# Side-chain changes in a minibinder against a PAAR domain protein

Our target was a PAAR domain-containing protein from Oxalobacteraceae, or possibly one domain of it: MKHQGRGVIRLGDKTDHGGTVSSASSSTTVMGVTAALAGDMTVCPKCKGSFPIQADGAGARHQGQPYAYDGDKTACGAKLITSL

Our starting design was a 93-residue helical minibinder: SISKKAKRLITKFIKKLKSGKLEGKTDVDDIEAMLAEEIKAMSAGDVKQAQKIVDDMADNPEKFGLSGKNLQNQIDKTNILHIILDTRLMRLQ

Predicted complex (target, then binder):
Amino acid sequence: MKHQGRGVIRLGDKTDHGGTVSSASSSTTVMGVTAALAGDMTVCPKCKGSFPIQADGAGARHQGQPYAYDGDKTACGAKLITSL
Amino acid sequence: SISKKAKRLITKFIKKLKSGKLEGKTDVDDIEAMLAEEIKAMSAGDVKQAQKIVDDMADNPEKFGLSGKNLQNQIDKTNILHIILDTRLMRLQ
């Protein structure tokens, strides 16, 4: 499994483009904050838009949808940064 | 050889899963707290072995006695345990 030892991404986490995770559809909470899945959105100030998370699916899943992990990319190429 | 500590964690998790004690729990911290002693007892090697068992359980739930109307909920909780173990391994390395 590819993302062993990596933290999950949650609502409000940052990207390396200065962006922010703006949705989290899993209903799973980690330290009180909802964990994000593949297809959840980010807002990117560098690329001027909203871009979905593109998790590779190697880790845990919520009802078939992969959780997003530290280092996963968005559609604009930004890298997700876990706050865990 | 399979770690006894990894087996102990998995056995306790399955017992709680089948008894319904995890019903409605979606907070990783709450589930981790219910397994705290077993998690704290594990080395990084134990955690890696537990992760392999959790992966097998998520892929082959019938092998572990998981089936029926609650199957999807049991799989979702098994995936939450995977997250708990990833977080623990991250902190141990």

Let's get our bearings on the site, which was made of target loops. Binder residues 26 to 29, where a loop entered helix 2, ran alongside target Ser27 to Met31, pairing backbone to backbone with target Thr29. The binder's helix 4 lay across target residues including Gly5, Val8, Thr28, Ala60, Arg61, Tyr67 and Leu84.

Every structure and binding effect here was computed, and none was measured. Each round changed the running best, and only improvements were carried forward.

## 1. p.Thr26Ser + p.Asn79Tyr

We began with a pair. The binder's loop residue Thr26 hydrogen-bonded to target Ser27 and Thr29, while Asn79, on helix 4, touched target Ala60 and Arg61 and bonded to the latter's backbone. If given p.Thr26Ser + p.Asn79Tyr, the binder was predicted to bind about as strongly. Serine kept both bonds, and tyrosine kept the packing without the bond. We could not separate their effects.

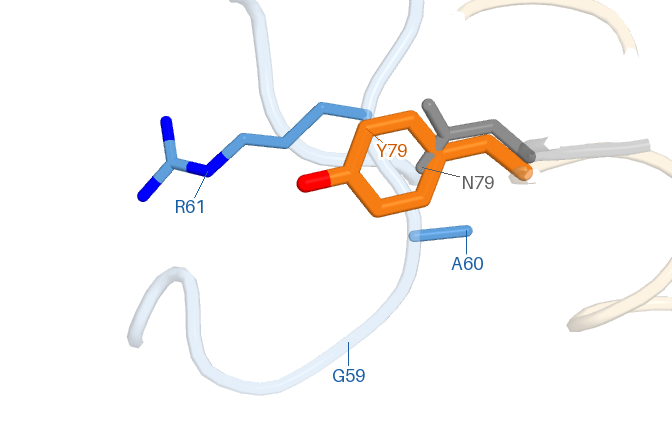
Here is p.Asn79Tyr near target Gly59, Ala60 and Arg61, with the old side chain gray, the new one orange and the target's residues blue. Throughout, dashed lines are the polar contacts of just the one model drawn; a bond that most other predictions lack is treated as absent in the text.

## 2. p.Met90Gln

Toward the end of helix 4, binder Met90 rested against target Gly5 and Leu84. With p.Met90Gln, the binder ranked below the running best in predicted binding. Glutamine kept Gly5 but lost Leu84, although binder Gln51 gained a hydrogen bond to target Gln4. A polar amide was probably a poorer partner for leucine.

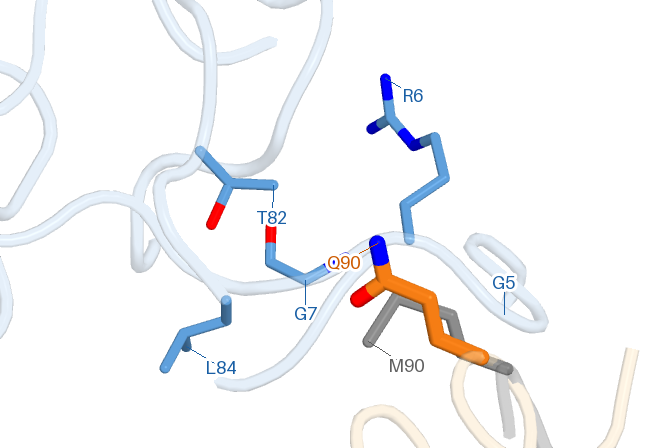
This shows p.Met90Gln with target Gly5, Gly7 and Leu84.

## 3. p.Lys4Pro + p.His82Leu

Binder Lys4, on helix 1, had no lasting target contact, and His82, on helix 4, touched target Ala60. Following p.Lys4Pro + p.His82Leu, the complex showed improved binding in the prediction, and both changes were kept. Proline stayed clear of the target, while leucine met target Met1 and Ala60, and binder Ile83 lost Ala60. The nonpolar leucine may have suited that patch, but neither change was tested alone.

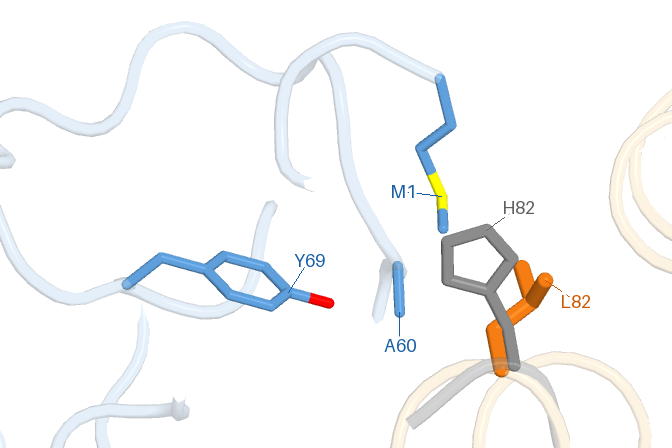
We see p.His82Leu among target Met1, Ala60 and Tyr69.

## 4. p.Arg91Trp

Binder Arg91, on helix 4, only grazed target Leu84. Carrying p.Arg91Trp, the binder was expected to bind like the running best. Tryptophan found no steady partner, so its large ring apparently had little to contribute at this edge of the interface.

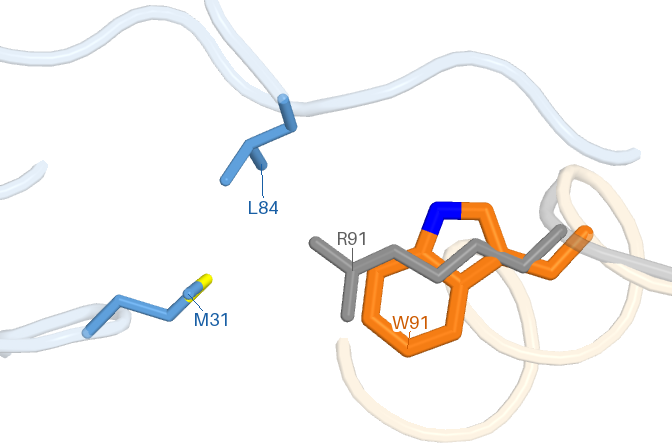
Target Met31 and Leu84 appear beside p.Arg91Trp.

## 5. p.Asp76Thr + p.Met90Glu

On the binder's helix 4, Asp76 now just brushed target Gln63, and Met90 lay against target Gly5, Gly7 and Leu84. If given p.Asp76Thr + p.Met90Glu, the binder was predicted to bind less strongly. It shifted on the target, with threonine skimming target His3 and glutamate meeting target Thr29 and Gly32. A charge may have been unwelcome beside Leu84, though either change could have contributed.

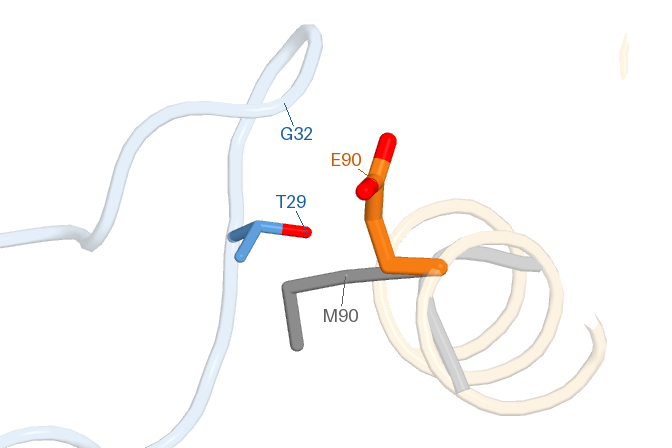
Here is p.Met90Glu near target Thr29 and Gly32, with the old binder laid onto the new pose.

## 6. p.Asp27Leu

Back in the binder's loop, Asp27 hydrogen-bonded to target Thr29. With p.Asp27Leu, the binder fell below the running best in computed binding. Leucine touched Thr29, and binder Ile83 regained target Ala60, but the hydrogen bond was gone. A hydrocarbon side chain cannot accept one, which plausibly accounted for the loss.

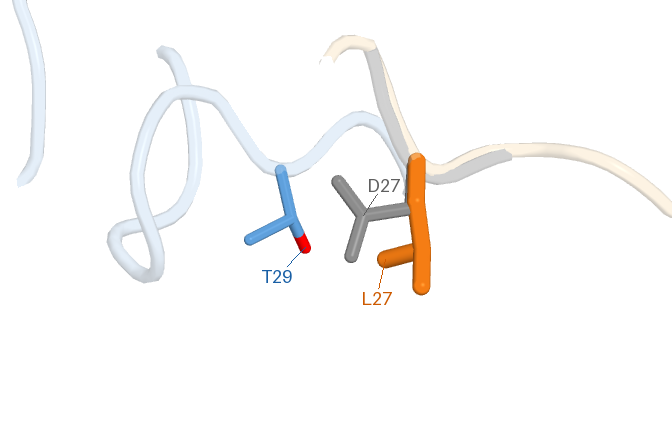
This shows p.Asp27Leu against target Thr29.

## 7. p.Asp86Ser + p.Leu89Asn

On helix 4, binder Asp86 touched and hydrogen-bonded to target Tyr69, and binder Leu89 covered target Gln4 and Gly5. Following p.Asp86Ser + p.Leu89Asn, the complex showed essentially unchanged modelled binding. Serine made only glancing contact with target His3, Gly5, Arg6 and Tyr69, and asparagine retained Gly5. This stretch seemed to tolerate small polar groups.

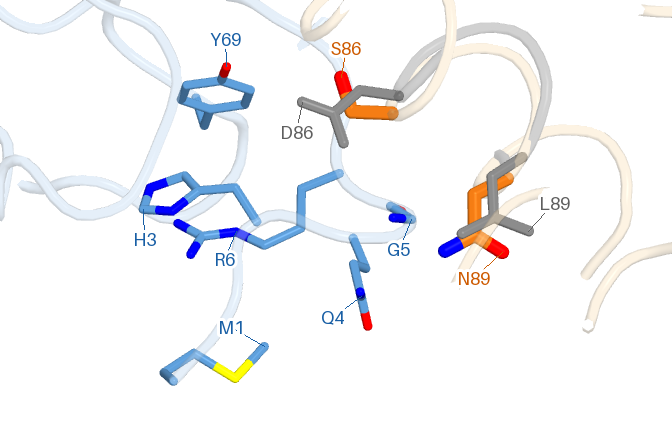
We see p.Asp86Ser + p.Leu89Asn near target His3, Gln4, Gly5 and Tyr69.

## 8. p.Asn79Tyr + p.Asp86Glu

Binder Asn79 bonded to the backbone of target Arg61, and binder Asp86 to target Tyr69. Carrying p.Asn79Tyr + p.Asp86Glu, the binder was predicted to bind far worse than the running best. Tyrosine touched target Ala60 and Arg61 without the bond. Glutamate kept its bond and reached target His3, and binder Ile83 regained Ala60. Remember that this tyrosine was tolerated in round 1, so the longer acid, the combination or the altered background could have been responsible.

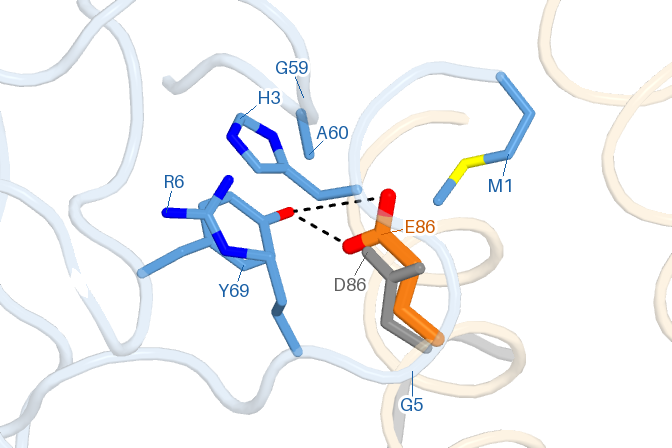
Target His3, Ala60 and Tyr69 appear around p.Asp86Glu.

## 9. p.Asn79Ile + p.Asp86Tyr

The same two binder residues, partners of target Arg61 and Tyr69, changed again. If given p.Asn79Ile + p.Asp86Tyr, the binder was expected to bind far less strongly. It could not be placed reliably on the target, leaving us no contacts to read. Two bulkier, less polar side chains may simply have fitted badly.

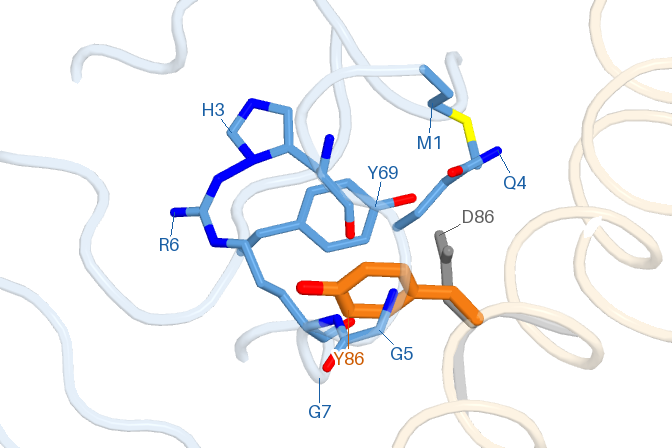
Here is p.Asp86Tyr near target His3, Gly5 and Tyr69, with the variant laid onto the earlier pose.

## 10. p.Ile83Asn

Binder Ile83, on helix 4, nestled against target Val8 and Tyr67. With p.Ile83Asn, the binder ranked far below the running best in predicted binding. No trustworthy arrangement of the complex emerged. Asparagine is polar and costly to take out of water, so I would infer that this patch needed a hydrophobic partner.

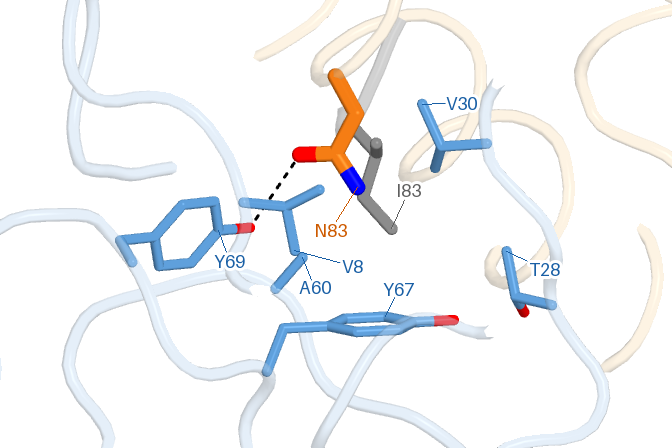
This shows p.Ile83Asn with target Val8, Val30 and Tyr67.

## 11. p.Asp76Ile

Binder Asp76 still made only faint contact with target Gln63. Following p.Asp76Ile, the complex showed improved computed binding, and this became the running best. Isoleucine settled against target His62 and Gln63, and binder Asp27 added packing with target Thr29. Even polar residues offer carbon surfaces, and isoleucine probably covered them better than a short acid could.

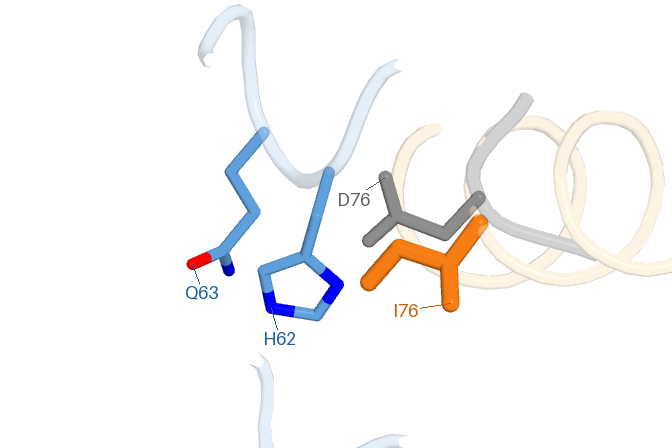
We see p.Asp76Ile beside target His62 and Gln63.

## 12. p.Asp86Tyr

In this running best, binder Asp86 touched and hydrogen-bonded to both target His3 and Tyr69. Carrying p.Asp86Tyr, the binder was predicted to bind worse. Only the packing against Tyr69 survived. Binder Gln51, Leu89 and Met90 also lost contacts with target Gln4, Gly5 and Leu84, respectively, suggesting that the ring was too bulky and disturbed its surroundings.

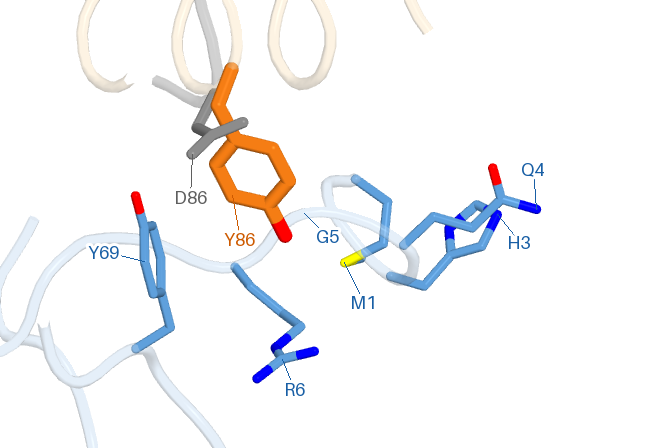
Target His3, Gln4, Gly5 and Tyr69 appear around p.Asp86Tyr.

## 13. p.Ile80Met

Binder Ile80, on helix 4, leaned on target Thr28. If given p.Ile80Met, the binder was predicted to bind more strongly, so the change was carried forward. Methionine had the same partner, and the contacts did not explain the gain. Perhaps its flexible, unbranched chain fitted the threonine more comfortably.

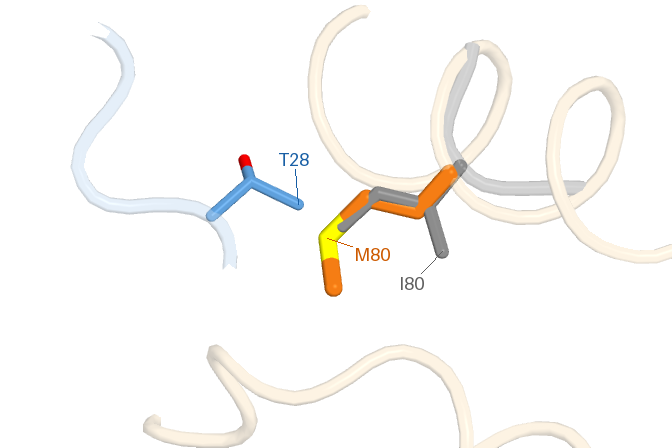
Here is p.Ile80Met against target Thr28.

## 14. p.Asp86Ser

Binder Asp86 still lay against target Tyr69 and hydrogen-bonded to it. With p.Asp86Ser, the binder ranked alongside the running best in modelled binding. Serine bonded to the backbone of target Arg6 instead, while binder Met90 lost target Gly7. As in round 7, the bond to Tyr69 seemed dispensable when the side chain stayed small.

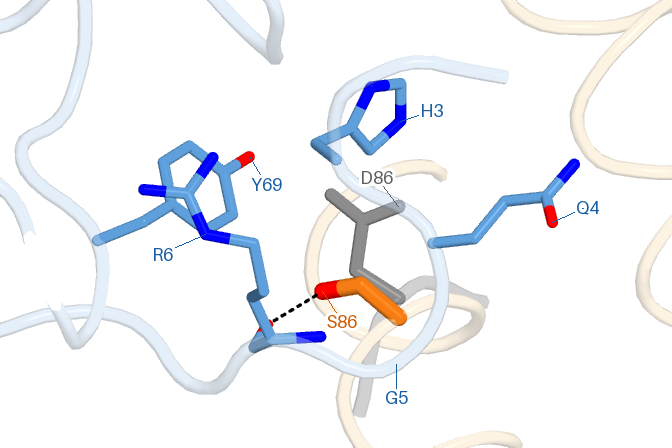
This shows p.Asp86Ser with target Gly5, Arg6 and Tyr69.

## 15. p.Ile83Ser

We returned to binder Ile83, seated on target Val8 and Tyr67. Following p.Ile83Ser, the complex showed severely impaired binding in the prediction, and the binder's placement became uncertain. Serine, like asparagine, offered little nonpolar surface, which strengthened the case for a hydrophobic anchor here.

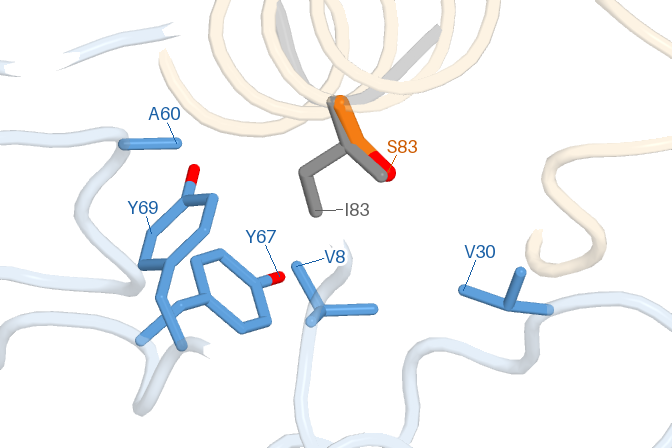
We see p.Ile83Ser near target Val8 and Tyr67, with the variant laid onto the earlier pose.

## 16. p.Asn79Met

Binder Asn79 touched target Ala60 and Arg61 and bonded to the Arg61 backbone. Carrying p.Asn79Met, the binder was expected to bind far worse than the running best. Methionine kept the packing but lost the bond, and binder Ile76 lost target His62. The short amide may have helped seat the helix. Yet round 1 lost that bond without evident cost, so its importance probably depended on the replacement or its neighbours.

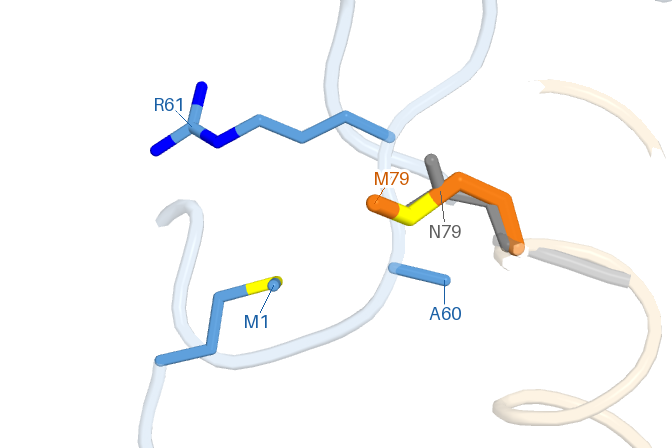
Target Met1, Ala60 and Arg61 appear beside p.Asn79Met.

## 17. p.Gln51Leu

Over on helix 3, binder Gln51 touched and hydrogen-bonded to target Gln4. If given p.Gln51Leu, the binder was predicted to bind about as strongly. Leucine met target His3, which also gained packing and a hydrogen bond from binder Asp55. Binder Asp86 traded its bond with target Tyr69 for one with the backbone of target Gly5. These exchanges may have cancelled out.

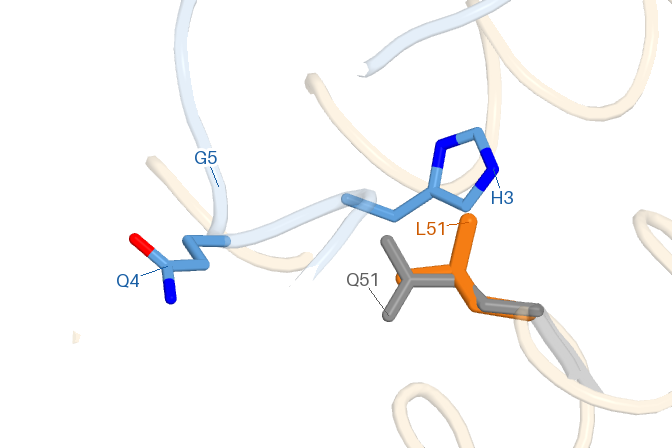
Here is p.Gln51Leu near target His3, Gln4 and Gly5.

## 18. p.Arg91Tyr

Binder Arg91 lightly brushed target Met31 and Leu84. With p.Arg91Tyr, the binder ranked level with the running best in predicted binding. Tyrosine did rest on Leu84, but as with tryptophan, a ring at this edge seemed to add little.

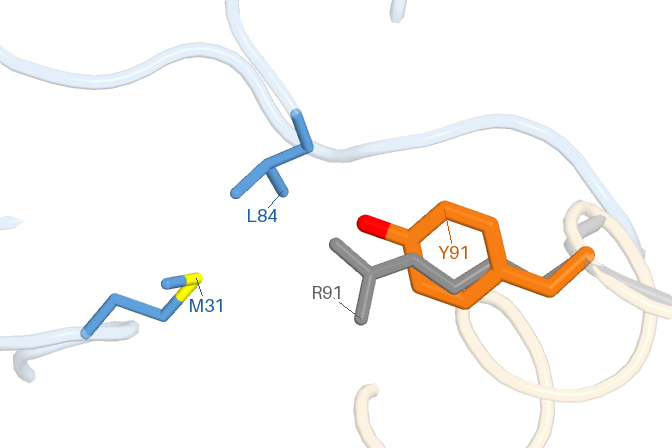
This shows p.Arg91Tyr with target Met31 and Leu84.

## What this target wanted from a binder

The overall best came from round 13 and carried p.Lys4Pro + p.Asp76Ile + p.Ile80Met + p.His82Leu. Its interface was modelled with confidence, and it was predicted to bind far better than the start.

Here is its sequence: SISPKAKRLITKFIKKLKSGKLEGKTDVDDIEAMLAEEIKAMSAGDVKQAQKIVDDMADNPEKFGLSGKNLQNQIIKTNMLLIILDTRLMRLQ

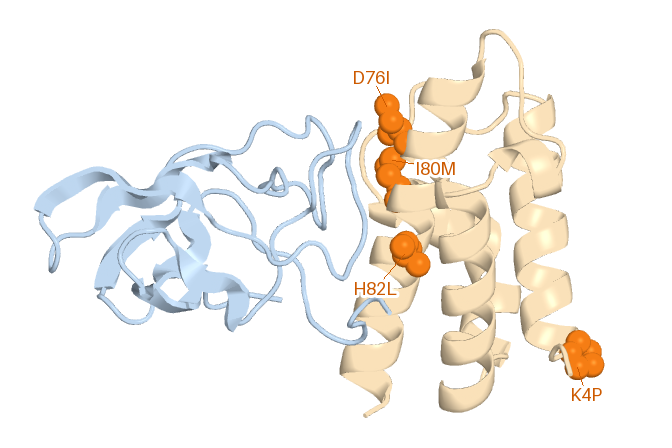
The whole final complex has the target in pale blue, the binder in pale orange and the side chains that differ from the start as orange spheres.

So what should you take away? The predictions favored a largely nonpolar face on the binder's helix 4. That meant Ile83 against target Val8 and Tyr67, Ile76 against target His62 and Gln63, Met80 against target Thr28, and Met90 against target Gly5, Gly7 and Leu84. Binder Leu82, on target Ala60, fitted the pattern, though it arrived together with Pro4.

They also favored short polar side chains at binder Asn79, facing the target Arg61 backbone, and binder Asp27, facing target Thr29. The backbone pairing of binder residues 26 and 28 with that threonine persisted in the final design. Binder position 86 did best with a small aspartate or serine, while positions 51, 89 and 91 tolerated what was tried.

Finally, the predictions argued against polar replacements at binder positions 83 and 90, a bulky ring at 86, and trading the hydrogen-bonding side chains at 27 and 79 for purely hydrophobic ones.